A leucine on a strand of the target, a monooxygenase from Pseudomonadota, is the most distinctive residue of this site: the light chain of the starting antibody Fv gathers around its side chain and hydrogen-bonds to its backbone. All structures and outcomes here are computed, and none comes from an assay.

Target sequence: MSKKAFYVRHHAKPGKREEVKLIWEKYARAYVEGMKGQIYYVYGFDDTDPDVIIAYQLSDGEATSEDFVKQPWFADYQRETAALLAAPSELRSITPQWIKGDTV

Starting design: VH: QVQLVQSGAEVKKPGASVKVSCKASGYTITDDFLSWVRQAPGQGLEWMGVIHADGYINYAQKLQGRVTMTTDTSTSTAYMELRSLRSDDTAVYYCARQLGTDFHVWGQGTTVTVSS VL: DIQMTQSPSSLSASVGDRVTITCRASEDVFYLLSWYQQKPGKAPKLLIYAAYYLDTGVPSRFSGSGSGTDFTLTISSLQPEDFATYYCQQNNFQMTFGQGTKLEIK

Computed backbone of the complex, before any changes:
């Protein structure tokens, strides 16, 4: 089973990083908590750039971005998030080469 | 209501520069991103870059070094300048209001012809 | 840069036909895919954003599907006003358009 990883980088407008997090908590957090196939998920503040959020996840390949995007709240989440950003968000796919604790 | 009105057609010689303006009405230019897109005759669309009045700029890699995008918030106007013009820069140039990553409102286009 | 390849480059169809246009990205673009319609002499018009969602005022005969690298625009029953050129666009970091698909009346 090939595992998949990706990250999202948000660059918030000055002083708006906490509000971007609150929008994610409002719409997405409960879905992410209940999502099957995620091995782990990290939503973090960059310690160097006070305007940057990085979210990183590792999945077993069962979860897809299609499921997330098709949620009934997604369009509102995207619109409200975009209004608080100073740059378009960056998404990157990562093919894991080694995962600590993985027996295969 | 929301409109983007661009400056008129231009004819330039190779090596010159062109600066196209894009005046916004019906919204505050500082609220959203604005992208520039061009289309050569009979060809597809080519994204040139994006600007936000708060200072964010990202140029298309192939145009890096030849393009400059600016805004004037006092006149609600965006500008795109393309330098060192070549004949393959002949195109219609569009500005577009970018909400998030999508271009919801487009200017009417500005034809730039580069010929010797 | 992410290359976007549309298929077919052109097609002919009749009013009432079901039409599909495909778009393939050279690498994973997730759901960051939009579709635009352009008529001659006019600026493009947004049809679909986030791969699936119709822009305001776009008729329900248009639909989008796909994710990752393979995407499809479907028009369920062509109308006379649908004869135009269609572009996909990936809108992650360095935005790129597909080369376009010209839809002509048969």
């Amino acid at each position: 089973m090939s595992k998949k990883a990706f990250y999202v980088r948000h660059h918030a407008k000055p002083g708006k990083r906490e509000e971007v997090k609150l929008i994610w908590e409002k719409y997405a957090r409960a879905y992410v908590e209940g999502m099957k196939g995620q091995i782990y998920y990290v939503y973090g503040f960059d310690d160097t750039d006070p305007d940057v959020i990085i979210a990183y996840q590792l999945s077993d390949g069962e979860a897809t971005s299609e499921d997330f995007v098709k949620q009934p709240w997604f369009a509102d989440y995207q619109r409200e998030t975009a209004a608080l950003l100073a740059a378009p968000s960056e998404l990157r796919s990562i093919t894991p080469q080694w995962i600590k604790g993985d027996t295969v | 209501q929301v409109q983007l009105v661009q400056s008129g057609a231009e004819v330039k010689k190779p090596g010159a520069s062109v600066k196209v303006s894009c005046k916004a009405s019906g919204y505050t230019i500082t609220d959203d991103f604005l992208s520039w897109v061009r289309q050569a005759p009979g060809q597809g669309l080519e994204w040139m870059g994006v600007i936000h009045a708060d200072g964010y700029i990202n140029y298309a890699q192939k145009l890096q070094g030849r393009v400059t995008m600016t805004t004037d918030t006092s006149t609600s106007t965006a500008y795109m300048e393309l330098r060192s013009l070549r004949s393959d820069d002949t195109a219609v140039y569009y500005c577009a209001r970018q909400l998030g990553t999508d271009f919801h409102v487009w200017g009417q286009g500005t034809t730039v012809t580069v010929s010797s | 840069d992410i290359q976007m390849t549309q298929s077919p480059s052109s097609l002919s169809a009749s009013v009432g036909d079901r039409v599909t246009i495909t778009c393939r990205a050279s690498e994973d673009v997730f759901y960051l895919l939009s579709w635009y319609q352009q008529k001659p002499g006019k600026a493009p018009k947004l049809l679909i954003y986030a791969a699936y969602y119709l822009d305001t005022g776009v008729p329900s005969r248009f639909s989008g599907s796909g994710s990752g690298t393979d995407f499809t625009l479907t028009i369920s029953s062509l109308q006379p006003e649908d004869f135009a050129t269609y572009y996909c666009q990936q809108n992650n970091f360095q935005m790129t358009f597909g080369q376009g698909t010209k839809l002509e009346i048969k």

Numbering is sequential along each chain, with no antibody scheme. Residues marked VH or VL belong to the binder, and unmarked ones to the target. The leucine is L91. Besides its strand, VL covers a helical patch around V69 and F74, while VH rests on the A86–P88 loop. Each round mutates the best design so far and is compared with it.

Problem: Round 1 makes VH G100->D + VL F30->I. The CDR-H3 glycine only grazes A82, and the CDR-L1 phenylalanine lies against F6, L91, R92 and S93. What happens?

Solution: Predicted affinity is higher, and both mutations are carried forward. VH D100 hydrogen-bonds to the side chain and backbone of S89, while VL I30 keeps the same neighbours. The carboxylate probably anchors the loop as glycine cannot, though either mutation could contribute.

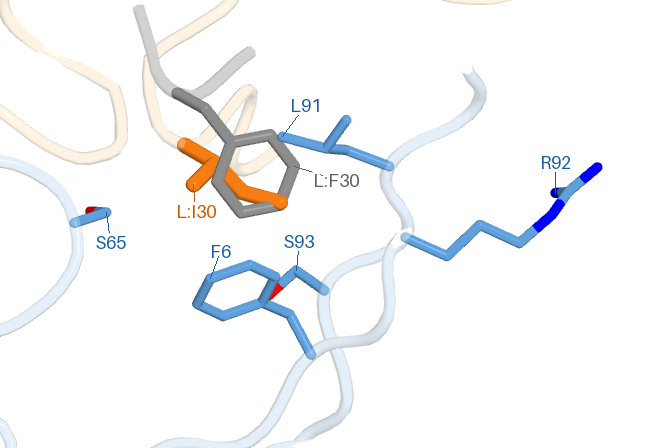
VL F30->I beside F6, L91, R92 and S93, with the old side chain gray, the new one orange and target residues blue. Each close-up shows one of several predicted models, with close polar atoms joined by dashes; the text goes by what most predictions agree on, which may be fewer bonds.

Problem: Round 2 makes VH F33->K + VL Y53->F. The CDR-H1 phenylalanine covers L85–P88, and the CDR-L2 tyrosine touches A75. How does the design fare?

Solution: Computed binding drops sharply, and the pair is discarded. The complex cannot be modelled reliably, so its contacts are unknown. A charge against a nonpolar loop is a plausible cause, but the lost hydroxyl may matter too.

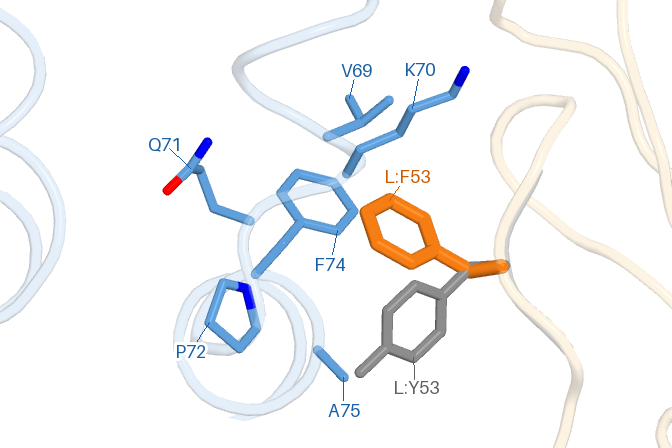
VL Y53->F, laid onto the earlier design's pose, near V69, F74 and A75.

Problem: Round 3 makes VH H52->Y + VL Y52->V, both in CDR2 loops. The histidine skims K13, L85 and A86, and the tyrosine rests on E66, V69 and K70. Which way does binding move?

Solution: Predicted affinity is lower. VH Y52 reaches A87 and P88, but VH Y56 loses them, so one ring seems merely to replace another. VL V52 hardly reaches V69, and VH D100 loses a hydrogen bond to S89.

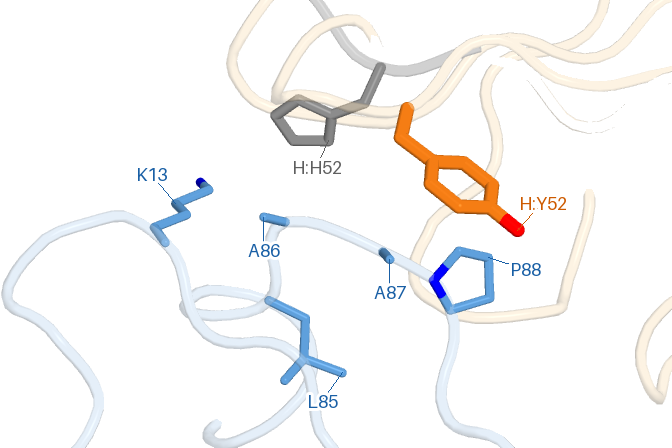
VH H52->Y beside A86, A87 and P88.

Problem: Round 4 makes VH F33->Y + VL L32->P. The phenylalanine sits on L85–P88, and the CDR-L1 leucine meets L91. What is the effect?

Solution: The predicted effect is negative. VH Y33 keeps its packing and adds hydrogen bonds to the backbone of L85, A86 and A87, but VL P32 has no lasting contact. Losing the leucine pairing, perhaps with proline straining the loop, may outweigh those bonds.

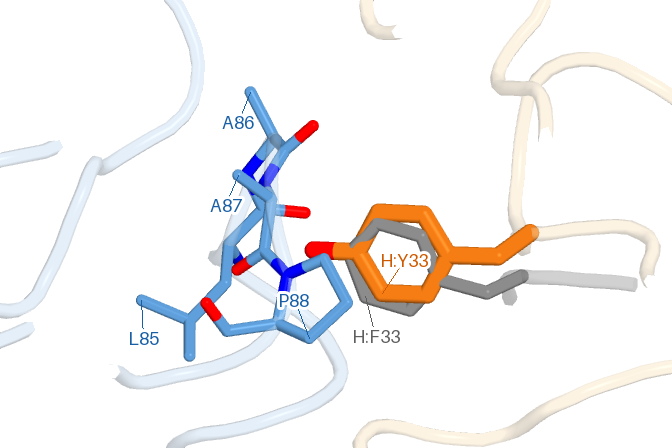
VH F33->Y against L85, A86, A87 and P88.

Problem: Round 5 makes VL Y31->S + VL Y52->L. The first tyrosine spans S65, V69 and L91, and the second lies along E66, V69 and K70. What do smaller side chains do?

Solution: Computed binding goes down. VL S31 retains only V69, and VL L52 only K70. The broad rings probably cover the helix in a way these replacements cannot.

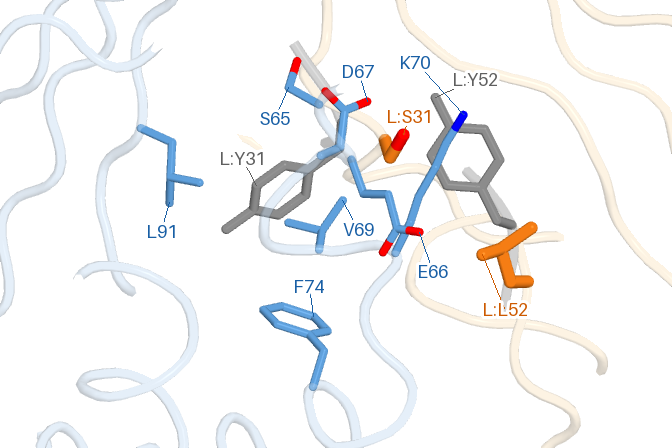
VL Y31->S + VL Y52->L near S65, E66, V69, K70 and L91.

Problem: Round 6 makes VH Y56->R + VL Y52->A. The CDR-H2 tyrosine leans on A87 and P88, and the VL tyrosine on E66, V69 and K70. What follows?

Solution: This pair lowers predicted affinity. VH R56 hydrogen-bonds to H11, VH H52 takes over A87 and P88, and VL A52 loses touch with the target. The new bond apparently does not repay the removal of two aromatic surfaces.

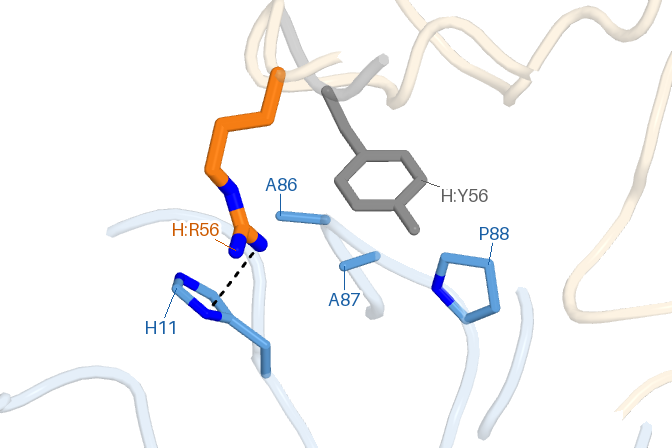
VH Y56->R with H11, A86, A87 and P88.

Problem: Round 7 makes VL Y31->P + VL Y49->D. The CDR-L1 tyrosine contacts S65, V69 and L91, and the framework tyrosine contacts Q78. How does binding respond?

Solution: Predicted affinity is much lower. VL P31 touches S65, E66 and V69 but not L91, and VL D49 scarcely meets Q78. VL D28 and VL I30 both lose S93 while VL S67 gains E66, suggesting that VL shifts from the strand toward the helix.

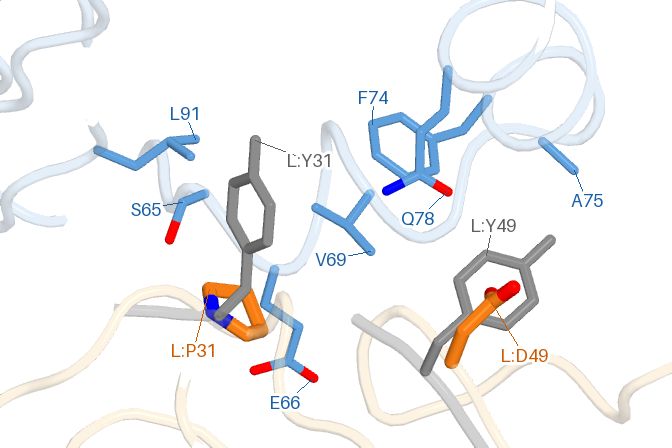
VL Y31->P + VL Y49->D near S65, V69, Q78 and L91.

Problem: Round 8 makes VH L99->E + VH D102->F, both in CDR-H3. The leucine just brushes A82, and the aspartate just brushes Q78. What is the result?

Solution: Computed binding rises greatly, and this becomes the best design so far. VH E99 forms a salt bridge with R79 and a backbone hydrogen bond to Q78, while VH F102 packs against Q78. VH D32 also pairs with R79, although VH R97 now puts a like charge nearby. Charge complementarity and added packing probably both help.

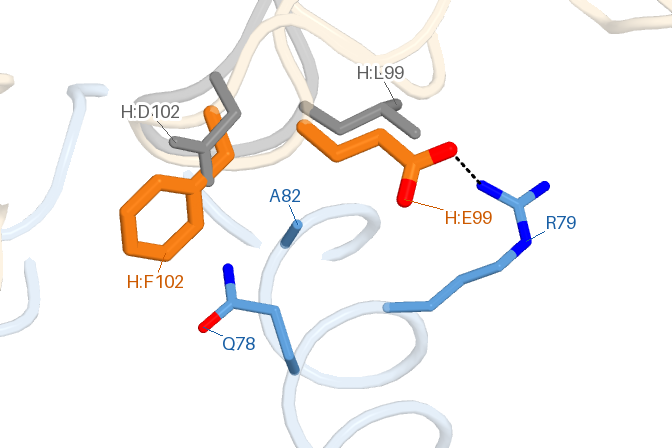
VH L99->E + VH D102->F beside Q78, R79 and A82.

Problem: Round 9 makes VH D31->Y + VL Y31->R. The CDR-H1 aspartate lies at the fringe of K13, A82 and A83, and the tyrosine bridges S65, V69 and L91. What changes?

Solution: The predicted effect is strongly negative. VH Y31 stays peripheral, and VL R31 keeps only V69. The VH D32 salt bridge to R79 disappears, as does a backbone bond from VH T30 to K13. Arginine may be a poor cover for L91, and CDR-H1 may be disturbed as well.

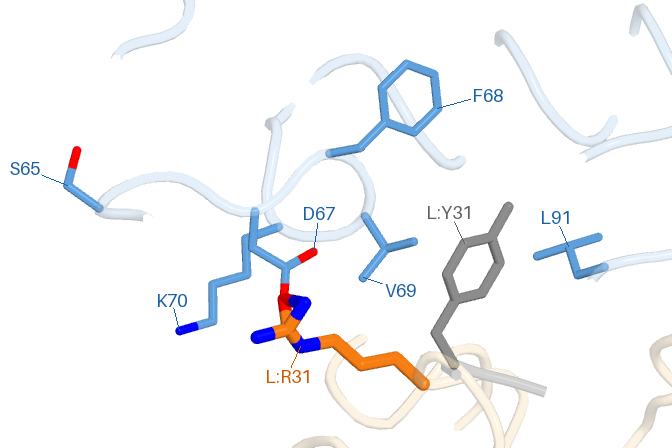
VL Y31->R near S65, V69 and L91.

Problem: Round 10 makes VH D31->P + VH R97->H. The aspartate lightly touches K13, A82 and A83, and the CDR-H3 arginine sits near the similarly charged R79. How does this compare?

Solution: Predicted affinity falls. VH P31 remains marginal, and VH H97 makes no stable contact. The like charge is gone, but so are the salt bridges from VH D32 and VH E99 to R79. Either original residue may help position those acids.

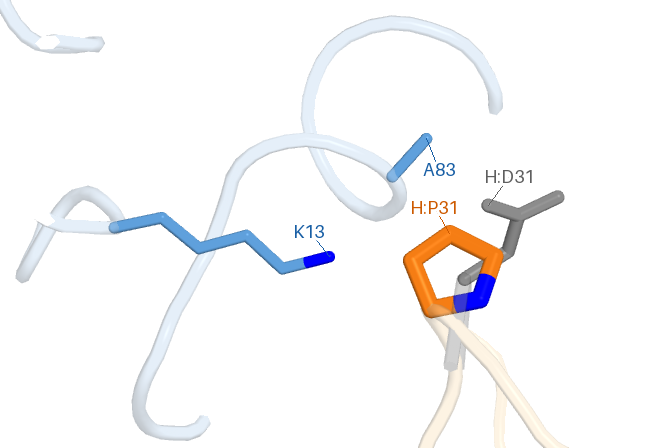
VH D31->P near K13 and A83.

Problem: Round 11 makes VH T101->V + VL F93->Y, both in CDR3 loops. The threonine grazes P88 and S89, and the phenylalanine rests on E90. What is predicted?

Solution: Computed binding is essentially unchanged, so the best design so far stays. VH V101 packs against P88, while VL Y93 leaves E90 and only skims R92. VL D28 gains a salt bridge to K4 as VH D32 loses its own to R79. Gains and losses seem to cancel.

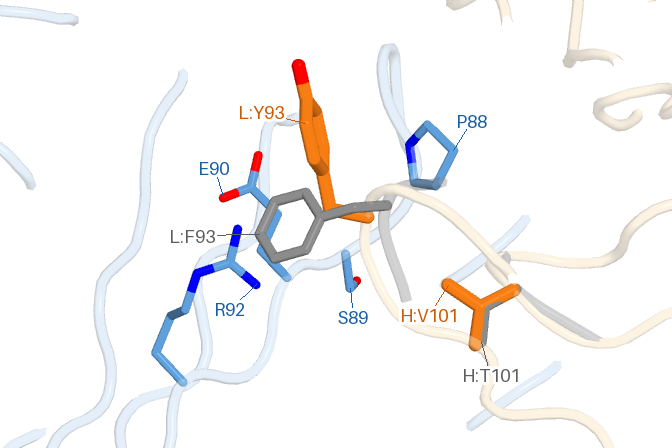
VH T101->V + VL F93->Y near P88, S89, E90 and R92.

Problem: Round 12 makes VH E99->L + VL Y52->V. The glutamate engages Q78 and R79, and the tyrosine covers E66, V69 and K70. What comes of it?

Solution: The predicted effect is negative. VH L99 makes only glancing contacts, and VH D32 also lets go of R79. This time VL V52 keeps all the tyrosine's partners, which points toward the lost salt bridges, though the smaller side chain may still cost something.

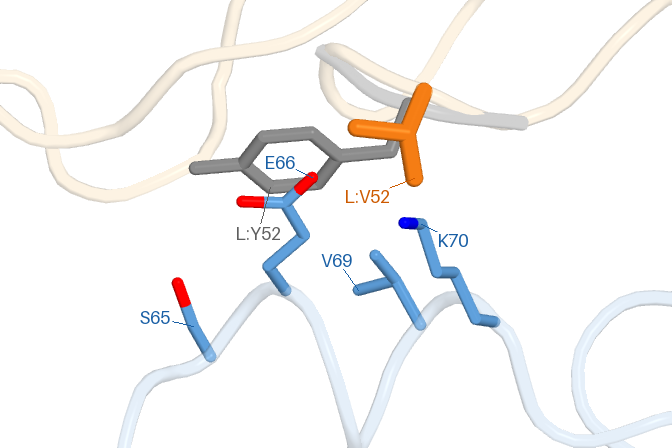
VL Y52->V beside E66, V69 and K70.

Problem: Round 13 makes VH F102->E + VL I30->F. The phenylalanine lies on Q78, and the isoleucine on F6, L91, R92 and S93. Where does binding go?

Solution: Computed binding goes down steeply. VH E102 hydrogen-bonds to Q78 and VL F30 keeps the same strand contacts, but VH D32 loses R79 and VH T30 loses K13. A polar bond is probably a poor substitute for the ring on Q78, though the mutations are not separated.

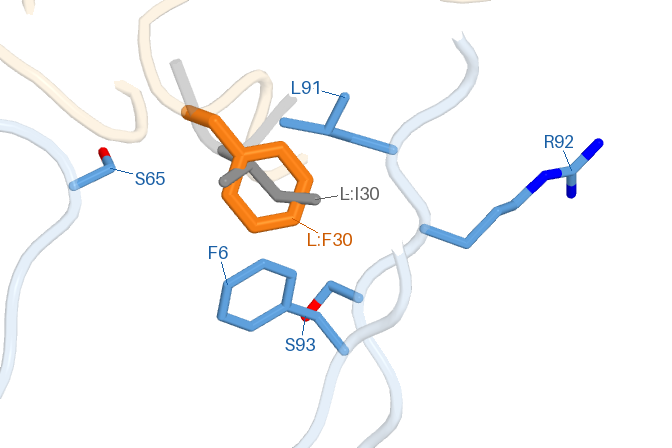
VL I30->F against F6, L91, R92 and S93.

Problem: Round 14 makes VH F33->V + VL F93->E. The first ring spans L85–P88, and the second touches E90. What does the exchange bring?

Solution: Predicted affinity is far lower. VH V33 reaches only P88, and VL E93 leaves E90 and hardly meets R92. VH D32 again loses R79. Valine seems too short to cover the loop, and the new glutamate may be repelled by E90.

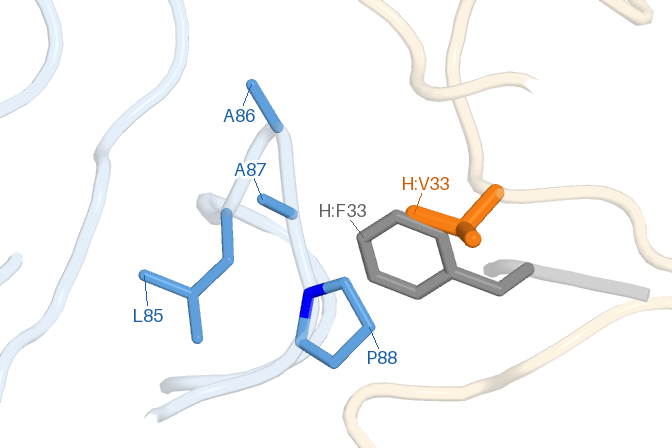
VH F33->V beside L85, A86, A87 and P88.

Problem: Round 15 makes VH H52->Y + VH D100->N. The histidine skirts K13 and L85, while the aspartate touches A82 and L85 and hydrogen-bonds to the side chain and backbone of S89. What is the outcome?

Solution: A large fall in binding is predicted. VH N100 keeps only the backbone bond to S89, VH Y52 again takes A87 from VH Y56, and VH D32 loses R79. The amide probably anchors less well than the carboxylate, and the added ring may crowd the loop.

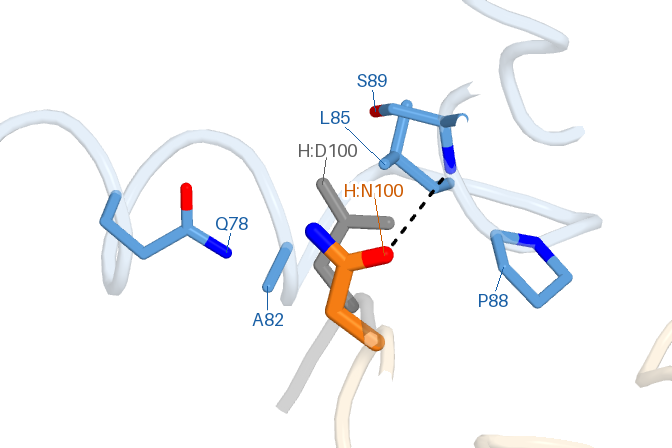
VH D100->N near A82, L85 and S89.

The best design overall comes from round 8 and carries VH L99->E + VH G100->D + VH D102->F + VL F30->I. Its predicted affinity is much higher than the start's, and its interface is modelled with confidence.

Final design: VH: QVQLVQSGAEVKKPGASVKVSCKASGYTITDDFLSWVRQAPGQGLEWMGVIHADGYINYAQKLQGRVTMTTDTSTSTAYMELRSLRSDDTAVYYCARQEDTFFHVWGQGTTVTVSS VL: DIQMTQSPSSLSASVGDRVTITCRASEDVIYLLSWYQQKPGKAPKLLIYAAYYLDTGVPSRFSGSGSGTDFTLTISSLQPEDFATYYCQQNNFQMTFGQGTKLEIK

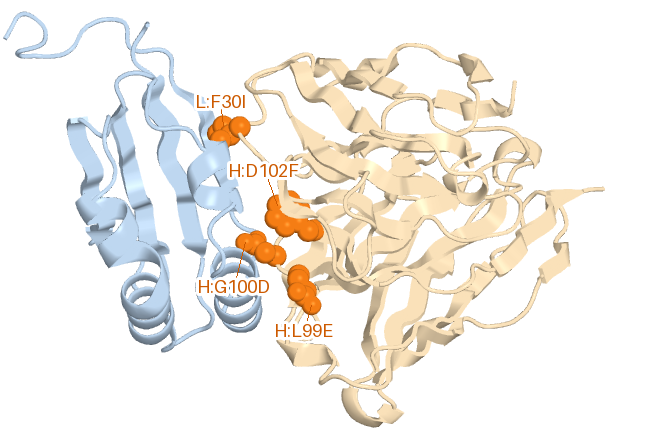
The whole final complex, with the target pale blue, the binder pale orange and side chains that differ from the start as orange spheres.

Since mutations come in pairs, preferences at single positions are inferences. The predictions favor acids at VH 32 and VH 99 facing R79, an aspartate at VH 100 bonding to S89, and an aromatic ring at VH 102 on Q78. The L85–P88 loop appears to want rings at VH 33 and VH 56. Around L91, the favored design has aliphatic side chains at VL 30 and VL 32 and a backbone bond from VL N92, while tyrosines at VL 31, 49, 52 and 53 cover the helical patch.

The predictions argue against shrinking those rings or replacing them with charges, placing proline in CDR-L1, and adding bulk at VH 52. They also favor leaving VH D31 and VH R97 alone, since a new contact counts for little when the salt bridges to R79 are lost.